The target was the catalytic domain of a bacterial pyruvate/ketoisovalerate oxidoreductase. Its binding site combined the exposed edge of a β-strand with a neighboring helix and nearby loops.

Target sequence: MGRNEIRIAGAGGQGVVTAGRILAEAAILSGSHATHSQVYGPQSRGGASRSDIVIATEPIAFPLADNIDLLFVLSSDAFAKYEPELGPNGALIVDTRCAPESLNGDTPQYAVVDTARAVSGGQLVTGVVALGVLQAHTQCVDAEALRQAVAARVPAQHTKMNLEALDAGMGLVGGESS

Starting 65-residue minibinder: MDKEAKKEFEEMIKNIPKLQKEFKGELILIIQFYRNKKTGKVEPLKAAIYPEENTDKILESIEAV

Predicted structure:
Amino acid sequence: MGRNEIRIAGAGGQGVVTAGRILAEAAILSGSHATHSQVYGPQSRGGASRSDIVIATEPIAFPLADNIDLLFVLSSDAFAKYEPELGPNGALIVDTRCAPESLNGDTPQYAVVDTARAVSGGQLVTGVVALGVLQAHTQCVDAEALRQAVAARVPAQHTKMNLEALDAGMGLVGGESS
Amino acid sequence: MDKEAKKEFEEMIKNIPKLQKEFKGELILIIQFYRNKKTGKVEPLKAAIYPEENTDKILESIEAV
Repeated sequence: MGRNEIRIAGAGGQGVVTAGRILAEAAILSGSHATHSQVYGPQSRGGASRSDIVIATEPIAFPLADNIDLLFVLSSDAFAKYEPELGPNGALIVDTRCAPESLNGDTPQYAVVDTARAVSGGQLVTGVVALGVLQAHTQCVDAEALRQAVAARVPAQHTKMNLEALDAGMGLVGGESS
Repeated sequence: MDKEAKKEFEEMIKNIPKLQKEFKGELILIIQFYRNKKTGKVEPLKAAIYPEENTDKILESIEAV
């Protein structure tokens, strides 16, 4: 009943695994229950990486995501792999660089990759920019809890750039047309 | 997670390459978290490894509490 299953998927090097862990930790700091899962493949194809995050108001009996409520896609390979798995009730958010022309015009798109390139940190902070978008779009965790989780997880010499990336991601979210 | 559970978790992670050879296909590592009330920090509570193709079968698991 108060359960939300989130998948963040992208390319290797976009910080998708770290982003998923940060989100789960932010959910705990917000007073929720949370799990994080990641996938190890037989051989990295250099293609898709994924994090699944389950956030719930009640203790989690089944810890794996099996009916994704929200898919956030950061690369074309991740779109191709995971968009077909999204059920009819699942919501989709896409980075502008990987949105195909056939994409439903009501699907939210955000310039996550371009924003990460524009702030210090570059590709290394892409996942954190995505977390900023996710928080502002869904409010699935408290914004302050998310800041605390970012600061706790990233190396101290990178805290400032990651918090700037988080704020930049939050700033991408405006009025919703969906 | 106490000292013994931390060691078990680290050993579980080190064992993933061997599991990948035995169980062709993808593996899922899942971690459930909690907030340690004594330290205020978010820590792993439980962890498990499943084959992606059959999540009814746990390959390895640990629990801190």

All structures and outcomes here were computed, so every effect on binding is a prediction rather than a measurement.

The binder's first strand lay alongside the target's, with binder L27, L29, I31 and F33 making backbone hydrogen bonds to target Y40, Q38, H36 and A34, respectively. Binder F33 and V42 met the target helix, while binder I16 and Q20 lay against target Y40. Each candidate below was built from the best design up to that point, called the parent sequence, and all changes were in the binder.

Carrying I30→T, the binder formed a stronger predicted interaction than the starting design. Isoleucine at this strand position had rested against target T35, S37, P63 and L64. Threonine kept the P63 and L64 contacts and hydrogen-bonded to S37, suggesting that a smaller side chain suited this partly polar spot. This candidate became the parent sequence.

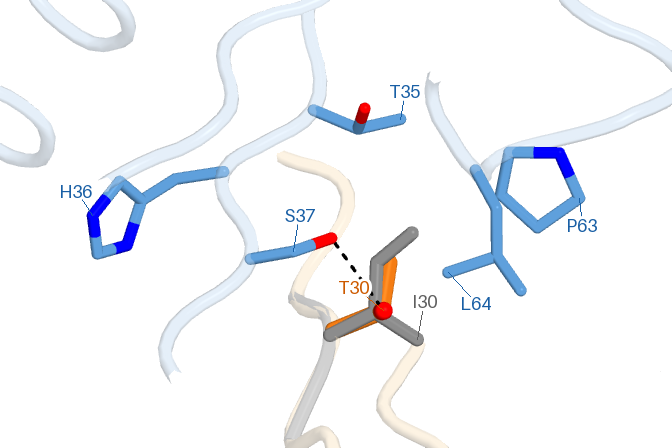
I30→T beside target T35, H36, S37, P63 and L64, with the old side chain in gray, the new one in orange and target residues in blue. Each close-up shows one of several predicted models, with close polar atoms joined by dashes; the text goes by what most predictions agree on, which may be fewer bonds.

For Q20→I with T30→V, the predicted verdict was about neutral. In the binder's first helix, I20 settled against target Y40, which glutamine had only grazed in the parent sequence. V30 still met target P63 and L64 but had no hydroxyl to offer S37. Gains and losses may have balanced, and the parent sequence stayed.

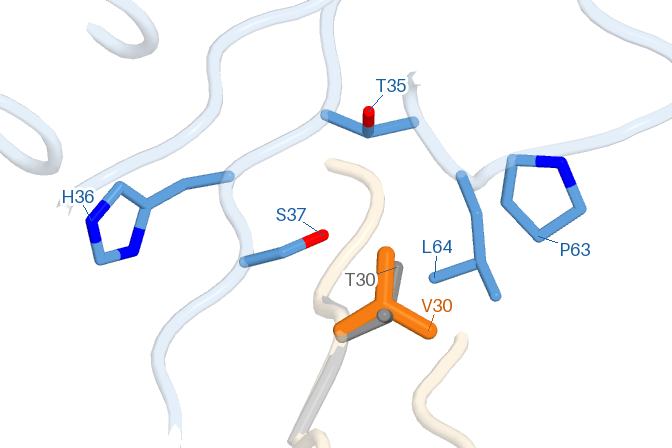
T30→V near target T35, H36, S37, P63 and L64.

Under F33→A and V42→T, modeled binding was far worse. The F33 ring had covered target R21, A24, I28 and H36, a surface alanine could hardly reach, and its backbone bond to target A34 was also lost. On the binder's second strand, T42 kept target E25 and I28 but lost L29. Both changes removed nonpolar contact with the helix, the likely cause of the drop.

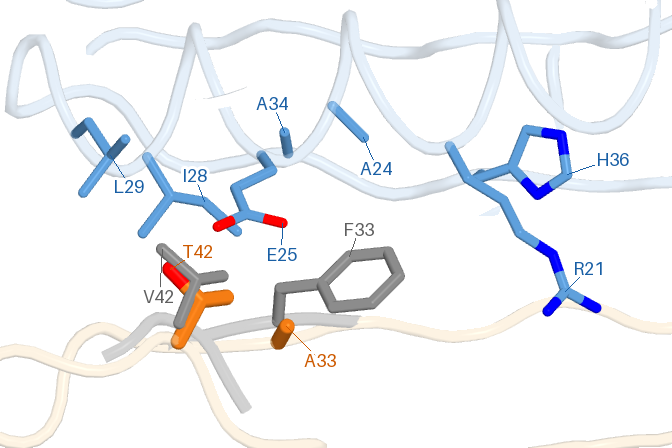
F33→A and V42→T with target R21, A24, E25, I28, L29, A34 and H36.

With Q20→T, L29→H and I31→H, the predicted interaction was far weaker than that of the parent sequence. Binder L29 and I31 had paired with target Q38 and H36 in the middle of the strand. Polar rings may have fitted poorly there, but the complex could not be modeled reliably enough to read new contacts.

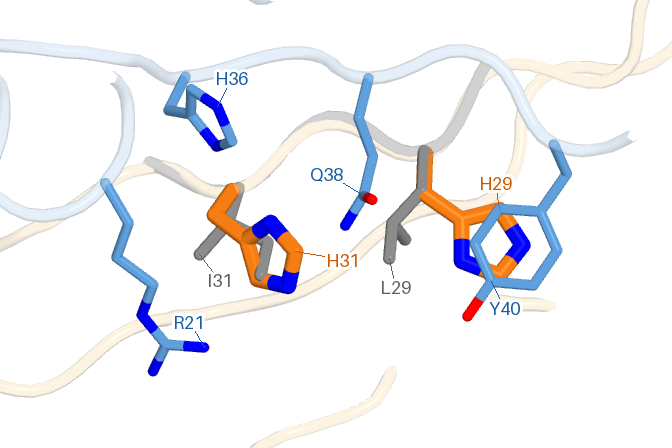
L29→H and I31→H with target R21, H36, Q38 and Y40.

The computed verdict on L27→N with R35→K was unfavorable. N27 preserved the backbone bond to target Y40, while K35 only brushed target L29, against which arginine had rested. That lost contact could have mattered, as could asparagine's low preference for strands.

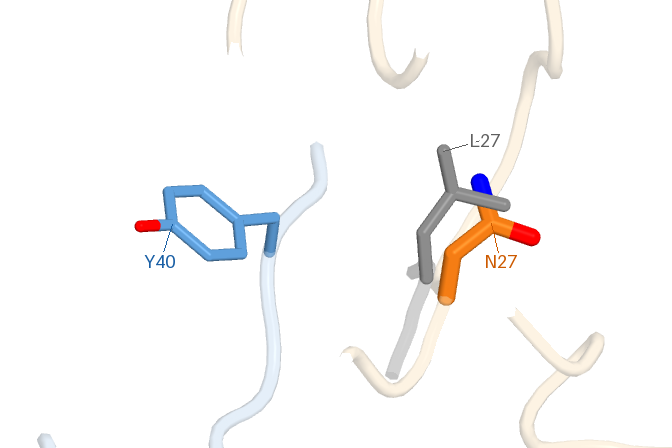
L27→N beside target Y40.

Under E26→D and G40→N, expected binding was essentially unaffected, and the parent sequence was retained. The shorter D26, in the loop before the binder's first strand, still touched target V39 but lost the salt bridge to target K81. Binder position 40 had scarcely met the target as glycine and made no lasting contact as asparagine. The salt bridge thus appeared dispensable.

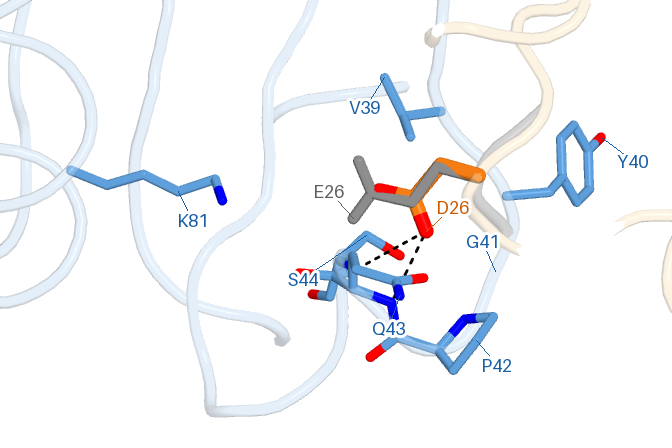
E26→D with target V39, the Y40–S44 stretch and K81.

Carrying E26→Y and L27→A, the binder was predicted to bind more weakly. Tyrosine gave up the salt bridge but spread over target V39, G41, P42 and R45, and A27 kept the backbone bond to target Y40. The broader contact did not explain the decline, though this was another loss in which a poorer strand former replaced L27.

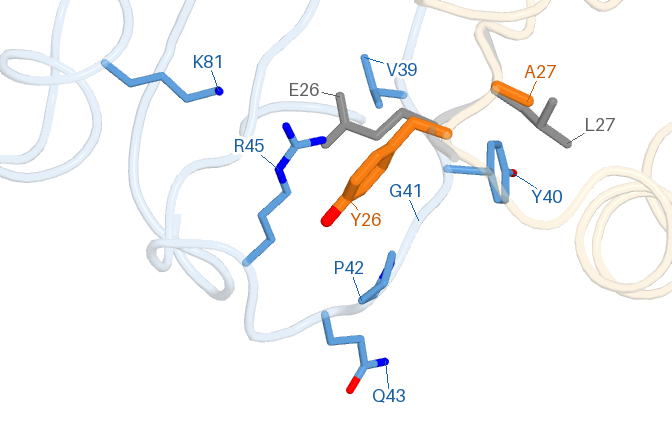
E26→Y and L27→A with target V39, Y40, G41, P42, Q43, R45 and K81.

Looking at Q20→E, F33→L and E52→P, the modeled verdict was unfavorable. E20 gained a hydrogen bond to the backbone of target G41. L33 stayed on the target helix and picked up E25 but no longer reached H36, while proline removed the salt bridge from binder loop residue E52 to target R50. Either loss might have outweighed the gains.

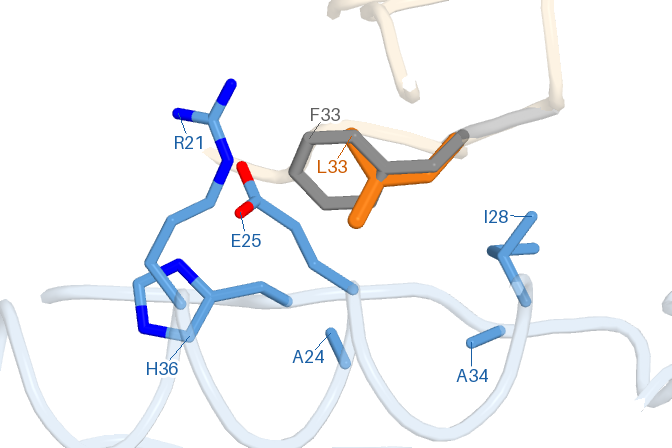
F33→L with target R21, A24, E25, I28, A34 and H36.

Under L29→W alone, predicted binding was worse. Like leucine, tryptophan bonded to the backbone of target Q38 and lay against Q38 and Y40. The contacts gave no clear reason, but the bulky ring found no new partners and may have been harder to accommodate.

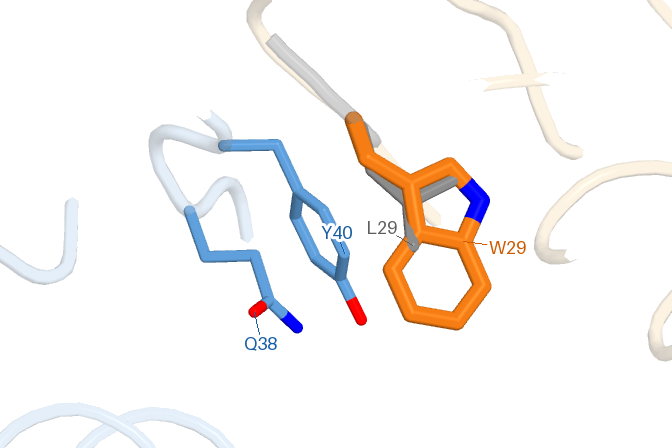
L29→W beside target Q38 and Y40.

With E8→K, Q20→I and T30→V, the computed interaction was stronger than that of the parent sequence. I20 lay against target Y40, G41 and P42, and V30 against target S37, P63 and L64. Binder I28 gained contact with target L64, while binder L29 lost its side-chain contact with Q38. Only E8→K distinguished this from the earlier neutral candidate, yet neither residue at that helix position held a contact with the target. An indirect charge effect was possible, but the contacts did not settle it. All three changes were carried forward.

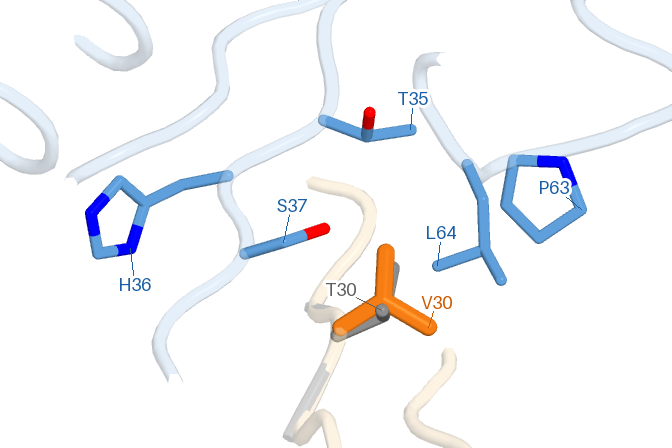
T30→V with target T35, H36, S37, P63 and L64.

For E26→A, V42→F and T55→N, the predicted verdict was strongly unfavorable. A26 gave up close contact with target V39, while N55 still met target L64. F42 touched the same helix residues as valine, but its neighbor, binder F33, lost target A24 and H36. The added ring may have crowded F33 out of place.

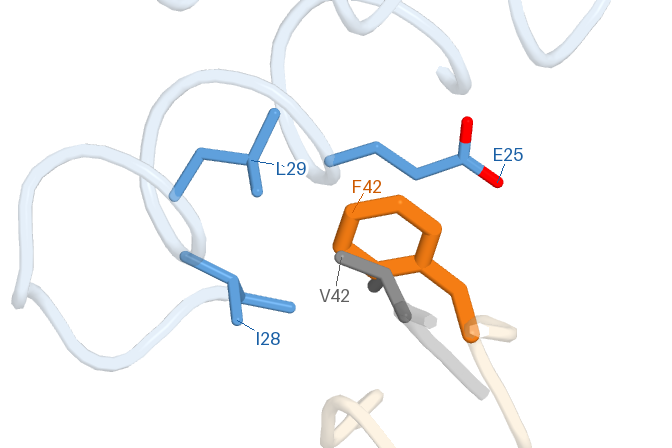
V42→F against target E25, I28 and L29.

Under E26→S and A64→L, modeled binding was better. Glutamate had rested on target V39, whereas serine only skimmed the V39–P42 stretch. Binder position 64, near the chain's end, had no persistent target contact before or after. The contacts did not account for the gain or reveal which change supplied it, and both entered the parent sequence.

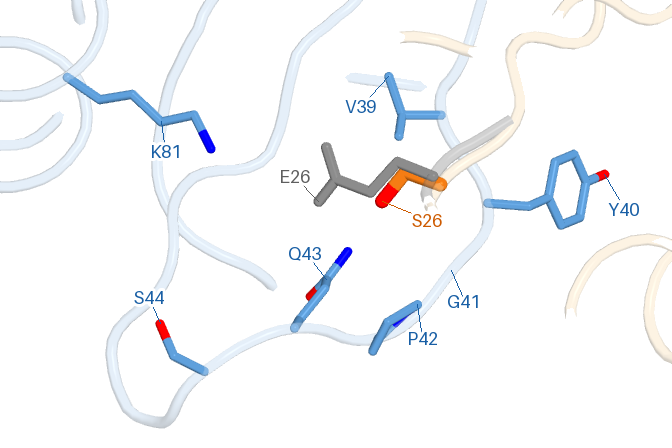
E26→S with target V39, the Y40–S44 stretch and K81.

Carrying L27→I, the binder roughly matched the parent sequence in predicted binding. Isoleucine retained the backbone bond to target Y40 and added side-chain contact with it, while binder Y50 gained target F62. Another strand-friendly hydrophobic residue seemed acceptable here, but the change was not kept.

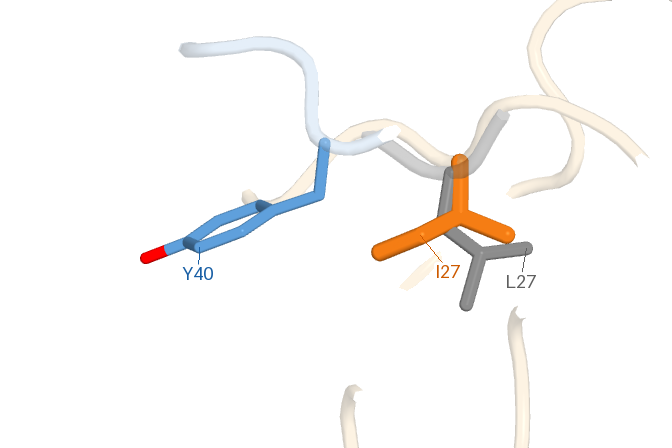
L27→I beside target Y40.

The computed verdict on S26→Q, I31→L and V42→Y was strongly unfavorable. Q26 touched target V39 and hydrogen-bonded to the backbone of P42, and L31 kept its backbone bond to target H36. Y42, however, lost target L29. A ring at binder position 42 had again accompanied a large drop, though the other changes could have contributed.

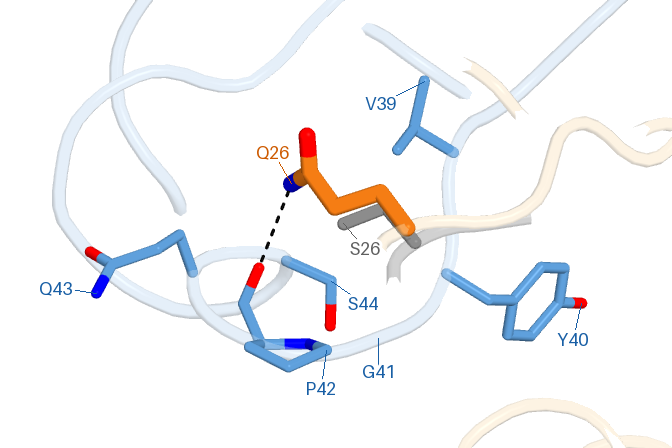
S26→Q with target V39 and the Y40–S44 stretch.

Under V30→S and F33→Y, expected binding was about the same, so the parent sequence stood. Serine kept only target P63 from valine's contacts. Tyrosine held target A24, I28 and the backbone bond to A34, but lost R21 and H36. The contacts did not explain why these losses cost so little, although position 33 remained aromatic.

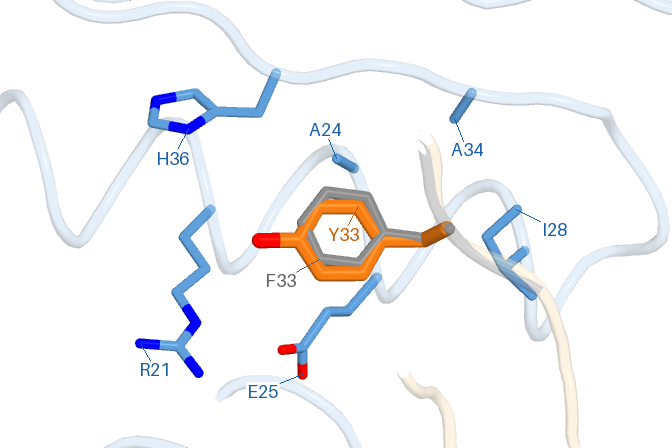
F33→Y with target R21, A24, E25, I28, A34 and H36.

The best design overall combined E8→K, Q20→I, E26→S, I30→V and A64→L. It was predicted to bind far better than the starting design, with a confidently modeled interface.

Final sequence: MDKEAKKKFEEMIKNIPKLIKEFKGSLILVIQFYRNKKTGKVEPLKAAIYPEENTDKILESIELV

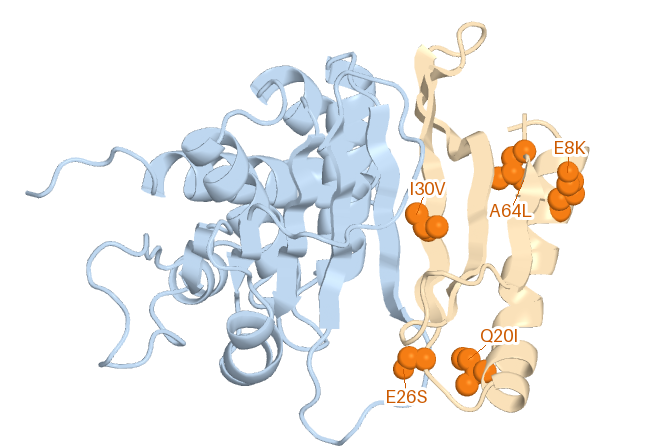
The final complex, with the target in pale blue, the binder in pale orange and side chains that differ from the start as orange spheres.

For this target, the predictions favored a binder strand paired through positions 27, 29, 31 and 33 with target Y40, Q38, H36 and A34. They preferred leucine or isoleucine at binder position 27, leucine at 29 and isoleucine at 31. An aromatic ring at 33 and a compact valine at 42 suited the target helix. Position 30, facing target S37 and P63, did well with threonine or valine. The best design also placed isoleucines 16 and 20 against target Y40, kept a small serine at 26, and retained R35 against target L29 and E52 opposite target R50.

The clearest single change to avoid was tryptophan at binder position 29. Other warnings came from combined changes and were less certain: histidines in the paired strand, asparagine or alanine at 27, alanine or leucine at 33, and threonine or aromatic rings at 42. Extra contacts alone did not reliably improve predicted binding.